# Minibinder substitutions against protoporphyrinogen IX oxidase

The target is the flavodoxin domain of menaquinone-dependent protoporphyrinogen IX oxidase.

Target sequence: MDKVAVVYKSKYGSTERYARWIVEELNADLYEHSQADLKKLLEYSTIIYGGGLYAGGIAGVSLITRNYNILKNKKIIVFTVGLVSTDNKEVFIPVIEKNFPIKEMRDNISFFHFRGGIDYKKLGIIHKTMMAMFKIVLSKRDSNELDLENKEFLATYGKKIDFSDRNTIKPLIQLFRC

Starting binder: MSEEWVEALIEVAGKFAYNNFENEEEALEEFLKWLAENLYKLKDPEGREIVRKMLERILNDASWELREEIRKILKALE

In silico complex, binder last:
């Protein structure tokens, strides 16, 4: 019997929501990033890792990349959750290359990209202040110099936004159906 | 073309603004470590002032240990 683990690191709760939807469809085991270590992951034939996007990084993905040589005989799926539209997958190529610099990793891992949300009112004061600085600094550039992630940040700043859509997980789920 | 300080601040602030660590204290500690190592990139007065204002706004919300680090950086930004 194939054992599937879904591991997530959530930035705004949206990554956890997608992870739970995937767990429901696959009858998988769910782990928050801090609850999963290499020994736990070795118990599974398939590992699905989900992380929030930040400045081209995938939150907590070093759990996979640092241990890749040990994990590479398993089926590995990585998904990201961010605010940027997922209609054009080419915008994610630099993200994948930055986080998975070794070609073997990129060739053998399946990648999916989902949209999430944010509720600025629920953030702590330190986090809000760091985001305010980021907004000020981004405003120093012309809008045509901003990548899509940063344009979405400015457009959604200070708002409660939720782009989550359960239907977007269907292509990932299809990897498990014959 | 973007100035060096703008690009440096976009890179680091984006990391912390998007990646909400499980607690704010951990995120702030990593940011302060980056600032201490990269102050030389903030030669422009505008960039220094942006960082100064941010640090002053959060000073009293930081833990005792991080408050000391913030004060050191604020003095170095003087």
């Amino acid at each position: 019997m194939d054992k599937v683990a879904v591991v997530y690191k959530s930035k705004y709760g949206s990554t956890e929501r997608y992870a739970r939807w995937i767990v429901e469809e696959l009858n998988a085991d769910l782990y928050e990033h801090s609850q999963a270590d290499l020994k736990k992951l070795l118990e599974y034939s398939t590992i699905i890792y989900g992380g929030g996007l930040y400045a081209g990084g995938i939150a907590g993905v070093s759990l996979i990349t640092r241990n890749y040589n040990i994990l590479k005989n398993k089926k590995i799926i990585v998904f990201t959750v961010g605010l940027v539209s997922t209609d054009n997958k080419e915008v994610f190529i630099p993200v994948i290359e930055k986080n998975f610099p070794i070609k073997e990793m990129r060739d053998n891992i399946s990648f999916f990209h989902f949209r999430g949300g944010i509720d600025y009112k629920k953030l702590g004061i330190i986090h809000k202040t760091m985001m305010a600085m980021f907004k000020i600094v981004l405003s120093k550039r012309d809008s045509n110099e901003l990548d899509l992630e940063n344009k979405e940040f400015l457009a959604t700043y200070g708002k409660k936004i939720d782009f989550s859509d359960r239907n977007t997980i269907k292509p990932l789920i299809q990897l498990f159906r014959c | 073309m973007s100035e060096e300080w703008v690009e440096a601040l976009i890179e680091v602030a984006g990391k912390f603004a998007y990646n909400n660590f499980e607690n704010e204290e951990e995120a702030l500690e990593e940011f302060l470590k980056w600032l201490a190592e990269n102050l030389y990139k903030l030669k422009d007065p505008e960039g220094r002032e942006i960082v100064r204002k941010m640090l002053e706004r959060i000073l009293n919300d930081a833990s005792w240990e991080l408050r000391e680090e913030i004060r050191k950086i604020l003095k170095a930004l003087e």

All structures and effects on binding described here are computed predictions, not measurements.

## Y18L and F21P

Binder Y18, in helix 1, lies against target E149 and F153 and hydrogen bonds to the E149 backbone. F21, in the following loop, has no steady partner. With Y18L and F21P, predicted affinity falls, so the starting binder remains the parent, the best design so far.

L18 touches target F134 and F153, P21 only grazes Y12 and H127, and binder N19 leaves target Y54. Losing the tyrosine's hydrogen bond may matter, but the two substitutions cannot be separated here.

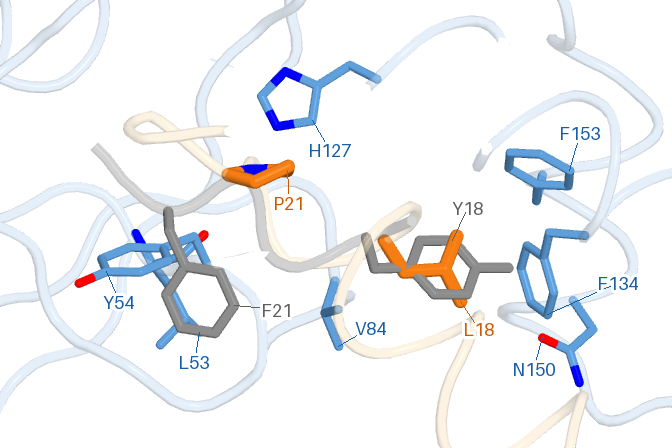
Y18L and F21P near target Y54, H127, F134 and F153, with the parent laid onto the new pose, old side chains gray, new ones orange and target residues blue. Dashes in these pictures mark polar contacts in a single prediction; the text counts only contacts that most of the models share.

## R57M

Binder R57, in helix 3, rests on target T129. Carrying R57M, the binder is predicted to bind worse than the parent, which is kept.

The mutant has no reliable pose from which to read contacts. Arginine's polar tip may suit the threonine hydroxyl better than methionine does.

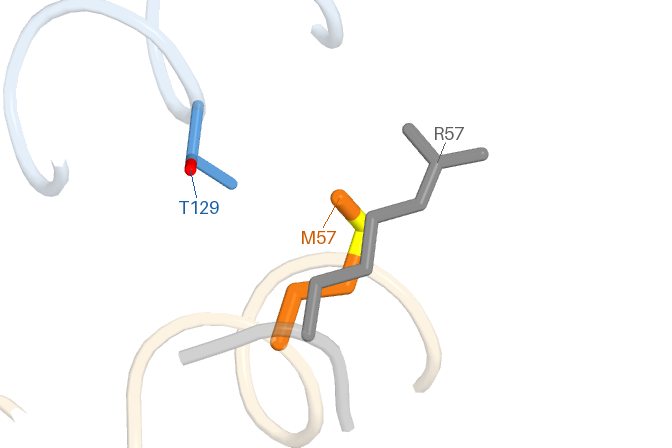
R57M beside target T129.

## S2E and V51M

Binder S2, at the N-terminus, brushes target R141, and V51 in helix 3 brushes M133. S2E with V51M probably leaves the binder holding the target less tightly in the model, and both are dropped.

Neither new residue finds a steady partner. Binder N20 gains target Y54, but V6 loses K140 and Y18 loses its packing and hydrogen bond with E149. These indirect losses may account for the decline.

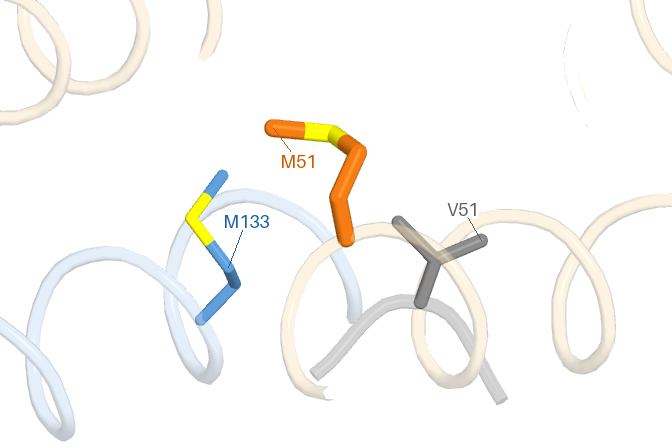
V51M beside target M133.

## Y18L and V51A

This mutant replaces binder Y18, the partner of target E149 and F153, along with V51 at the edge of M133. With Y18L and V51A, the prediction is that the binder may well bind less avidly. The parent stays.

L18 touches only F153 and A51 has no steady contact, though binder E24 gains a hydrogen bond to the target G124 backbone. Both Y18L mutants lose E149 and fare worse, which suggests that tyrosine's reach and hydroxyl are useful, although neither tests it alone.

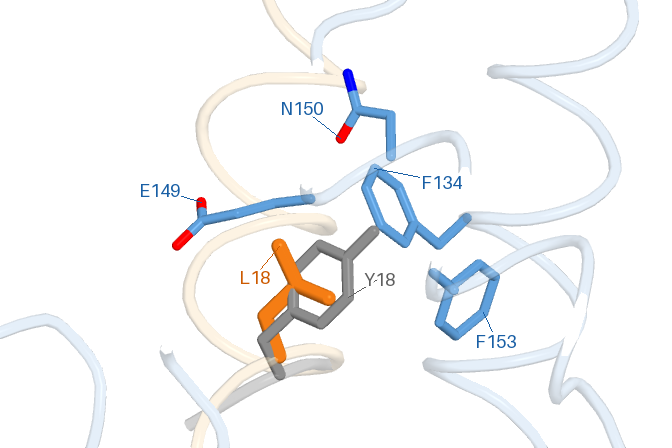
Y18L near target F134, E149, N150 and F153, with the parent laid onto the new pose.

## N19S and F21P

Both positions lie in the binder's loop between helices 1 and 2, where N19 touches target Y54 and F21 has no settled contact. With N19S and F21P, predicted affinity rises sharply, and this mutant becomes the parent.

S19 keeps Y54 and hydrogen bonds to the target A55 backbone, while P21 nestles against L83, L123 and H127. Binder Y18 gains a backbone-to-backbone hydrogen bond with target L83, and F16 reaches I126 and H127, though E24 stops packing against H127. A small serine and a rigid proline plausibly shape the loop to fit the target's own loops. The credit belongs to the pair, since F21P alongside Y18L brought no such gain.

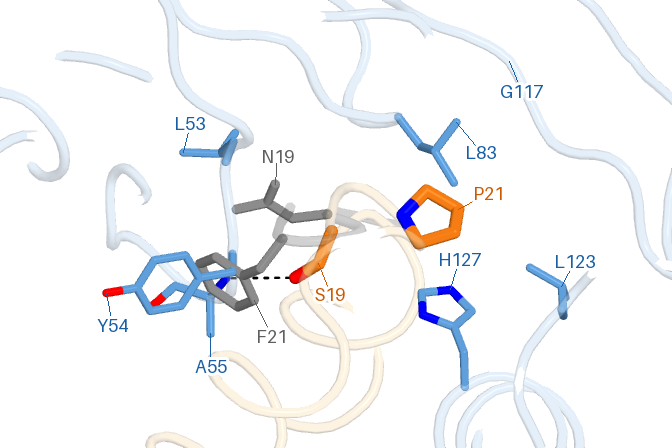
N19S and F21P near target Y54, A55, L83, L123 and H127, with the parent laid onto the new pose.

## P21D

The binder's new P21 sits against target L83, L123 and H127. Carrying P21D, the binder is expected to bind far worse than the parent, so proline stays.

D21 instead hydrogen bonds to target S10 and the S14 backbone. Binder Y18 loses both its packing and its backbone bond with target L83, and F16 loses I126. The new polar contacts apparently cannot replace proline's nonpolar fit and its restraint on the loop.

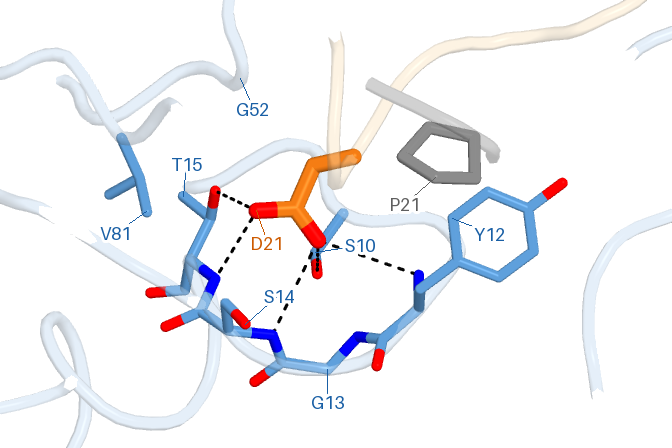
P21D near target S10, G13, S14 and T15, with the parent laid onto the new pose.

## K15Q

Binder K15, in helix 1, touches target A55. K15Q probably leaves the modelled binding just as tight, and is not carried forward.

Q15 touches A55 too. The contact seems to need only a side chain's length, with little role for the positive charge.

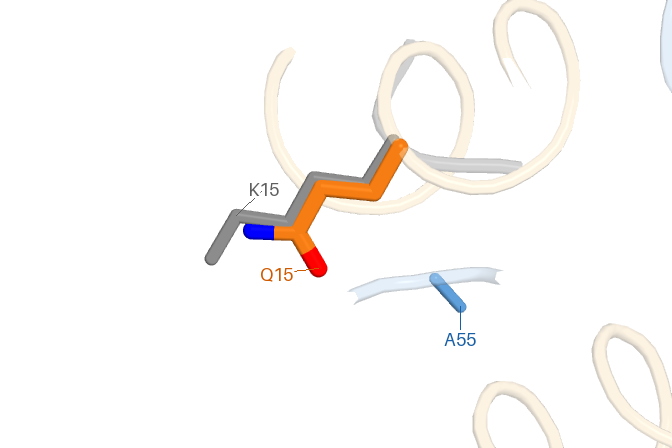
K15Q beside target A55.

## E7D and L28Y

Binder E7, in helix 1, forms a salt bridge with target R141, and L28 in helix 2 lies against I126. With E7D and L28Y, the binder may well bind less avidly, according to the prediction. Neither is kept.

D7 preserves the salt bridge, and Y28 touches both I126 and M130, so the contacts do not explain the decline. Either the shorter acid or the bulkier ring could fit less comfortably.

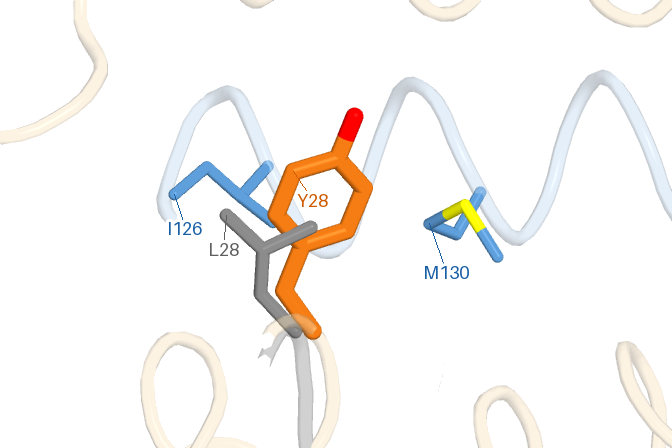
L28Y beside target I126 and M130.

## F16T and E24R

Binder F16, in helix 1, covers target I126, H127 and M130. E24, at the start of helix 2, touches G124 and I126 and hydrogen bonds to the backbone of I126 and H127. With F16T and E24R, computed affinity falls steeply, and the parent is retained.

No dependable pose emerges. Threonine offers much less nonpolar surface than phenylalanine, and arginine cannot accept hydrogen bonds from the exposed backbone amides where the target helix begins. Either change could be responsible.

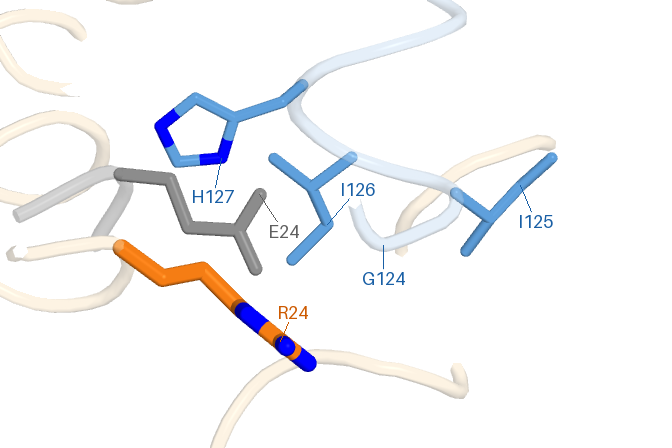
E24R near target G124, I125, I126 and H127.

## I10Y

Binder I10, in helix 1, meets target V137, L138 and R141. Carrying I10Y, the binder is predicted to bind much like the parent, which keeps its isoleucine.

Y10 gives up V137, reaches F134 and hydrogen bonds to N150. However, binder Y18 loses its own bond to N150. Near target E145, binder S2 gains a hydrogen bond while E7 comes close to a like charge. The gains and losses appear to cancel.

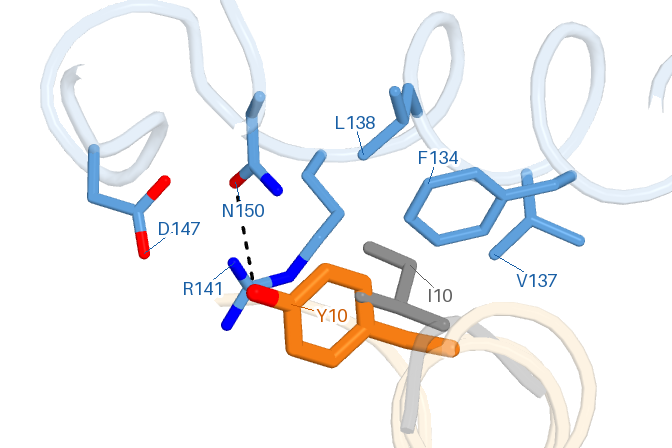
I10Y among target F134, V137, L138, R141 and N150.

## A17V

Binder A17, near the end of helix 1, touches target F134 and hydrogen bonds through its backbone to H127. A17V probably leaves the binder gripping the target more tightly in the model, and this mutant becomes the parent.

V17 contacts target M130, M131, F134 and F153. Its extra methyl groups likely fill a hydrophobic hollow that alanine leaves partly empty. That seems to outweigh the loss of the H127 bond, of binder F16's contact with I126, and of P21's contacts with L123 and H127.

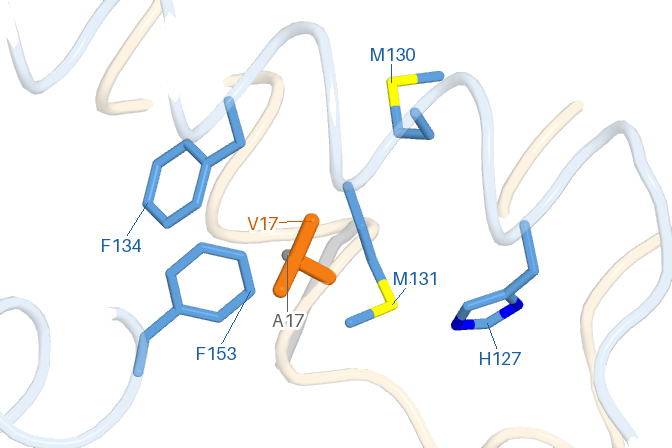
A17V among target H127, M130, M131, F134 and F153.

## I10V and D61H

Binder I10 lies against target V137, L138 and R141, and D61 in helix 3 against I125 and I126. With I10V and D61H, the binder may well bind less avidly, as modelled. Both are discarded.

The new residues keep the same partners, while binder E7 approaches the like-charged target E145. That approach also occurs with I10Y at no net cost, so the contacts leave the cause unclear.

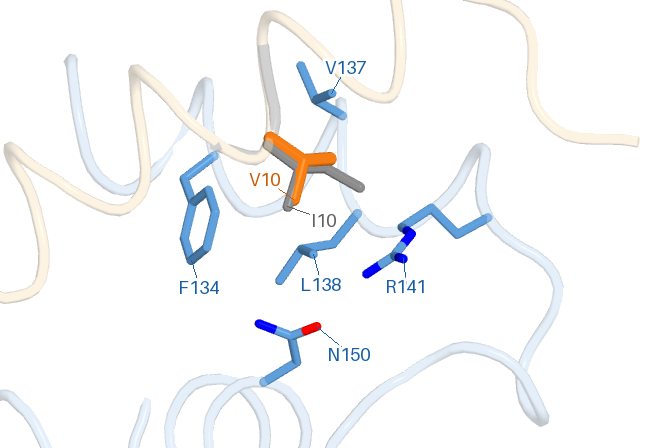
I10V near target V137, L138 and R141.

## V6I

Binder V6, early in helix 1, touches target K140. With V6I, predicted affinity stays about where it was, and the parent is unchanged.

I6 reaches target R141 as well. These long, charged side chains are probably too exposed and mobile to reward an extra carbon.

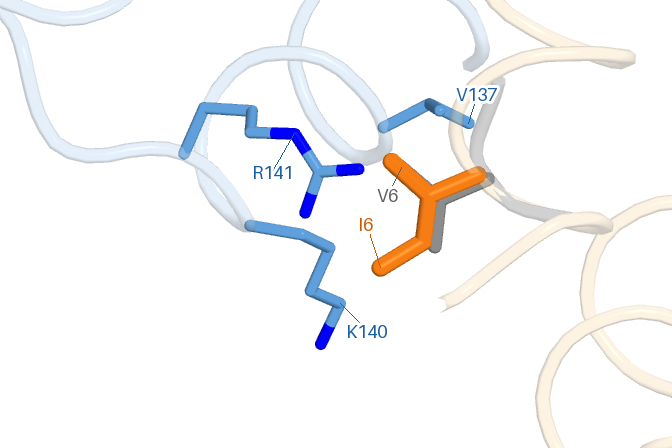
V6I near target V137, K140 and R141.

## V6L

The same binder valine, against target K140, now becomes leucine. Carrying V6L, the binder is expected to bind about as well as the parent, so valine stays.

L6 touches target V137, K140 and R141, and binder I50 also gains V137. As with isoleucine, broader contact brings no clear benefit, which suggests a tolerant edge position.

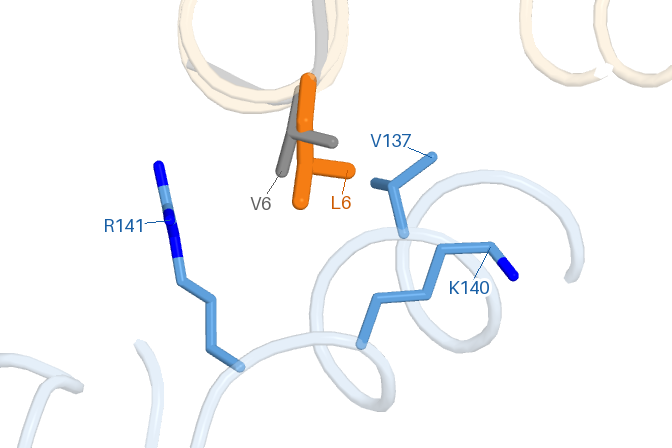
V6L near target V137, K140 and R141.

## L9N

Binder L9, in helix 1, rests against target V137. L9N probably leaves the binder far less tightly bound in the model, and is rejected.

N9 touches target F134 and V137, placing a polar amide against nonpolar groups that cannot hydrogen bond with it. Neighboring contacts shift too: binder I10 loses V137, V6 trades K140 for R141, and Y18 loses its backbone bond with L83. Leucine likely both seals this patch and helps seat the helix.

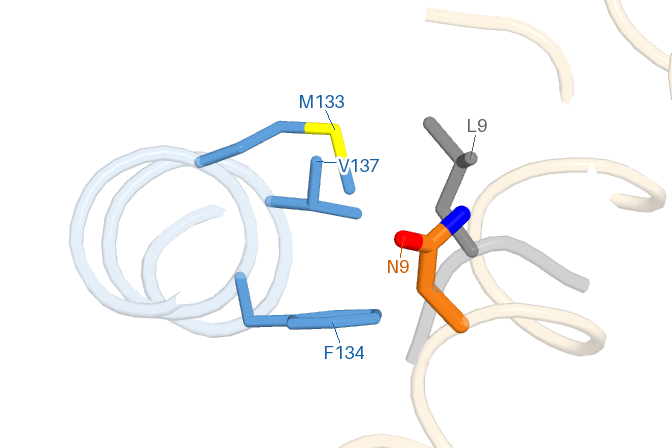
L9N near target M133, F134 and V137.

## E24Q

Binder E24 touches target I126 and hydrogen bonds to the H127 backbone. With E24Q, the model suggests that the binder may well bind just as before. Glutamate is retained.

Q24 loses the I126 contact but keeps the hydrogen bond. An acceptor seems sufficient here, whether charged or neutral.

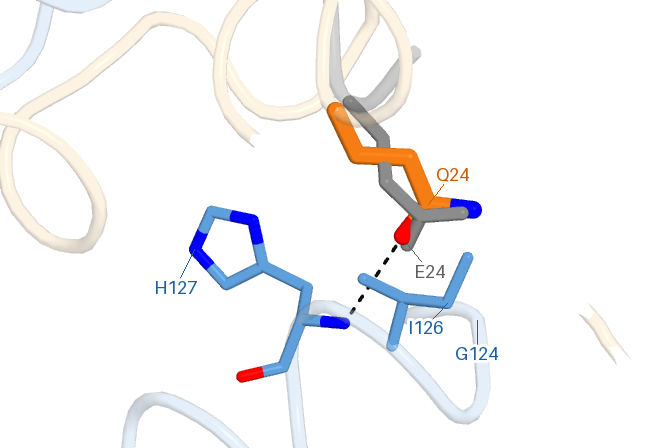
E24Q near target G124, I126 and H127.

## A27L

Binder A27, in helix 2, only skims target Y54 and A55. With A27L, predicted affinity drops sharply, and the parent stands.

L27 reaches target H127 and M130. Binder F16 loses H127 and picks up A55, while Y18 loses F134 and its backbone bond with V84. The larger side chain appears to crowd F16 and unsettle the end of helix 1.

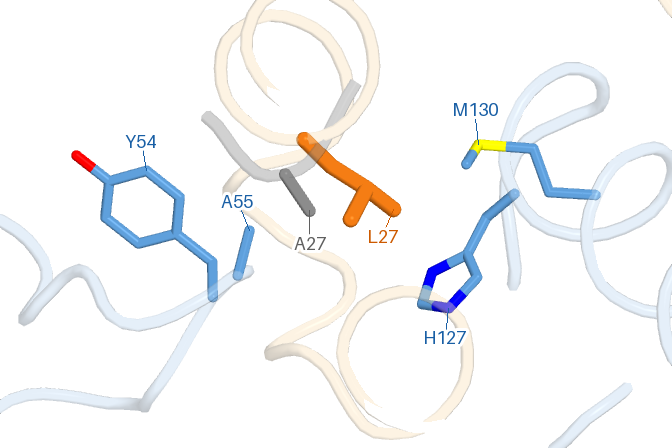
A27L among target Y54, A55, H127 and M130.

## The final design

The best design carries A17V, N19S and F21P. It has a confidently modelled interface and is predicted to bind far better than the starting binder.

Final binder: MSEEWVEALIEVAGKFVYSNPENEEEALEEFLKWLAENLYKLKDPEGREIVRKMLERILNDASWELREEIRKILKALE

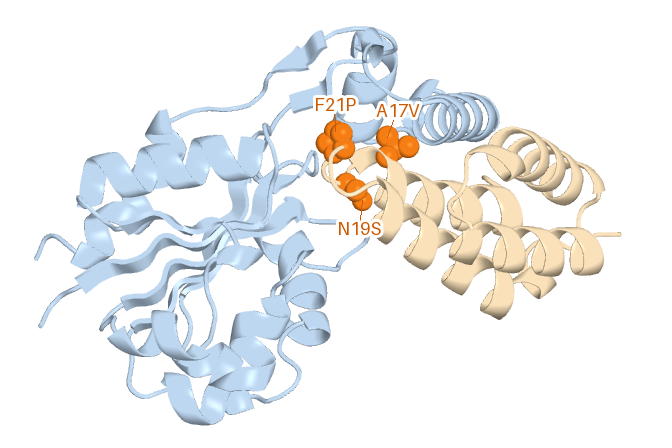
The whole final complex, with the target pale blue, the binder pale orange and side chains that differ from the start as orange spheres.

## What the target wants

The predictions favor nonpolar side chains along the target helix that spans I125 to K140. Binder position 9 prefers leucine to asparagine against target V137, and position 17 prefers valine to alanine among M130, M131, F134 and F153. Binder F16, F31 and M54 add cover around target M130 and M133, and R57 does better than methionine against T129.

The predictions also favor a closely fitted binder loop, with S19 beside target Y54 and A55 and P21 against L83 and I118. In the final model, binder Y18 bridges the two regions, touching target F134 and F153 and hydrogen bonding to L83, V84, E149 and N150. Binder N20 and E22 add hydrogen bonds to target T15 and S10, though neither was varied. Position 24 appears to need an acceptor for the target H127 backbone, and either glutamate or glutamine serves.

Binder positions 6, 10 and 15 tolerate some change without predicted gain. The clearest things to avoid are a polar residue like asparagine at 9, aspartate at 21, leucine's bulk at 27, and F16T together with E24R. Added contacts are not enough in themselves, especially when they come at the expense of Y18's hold on the target's L83–V84 loop.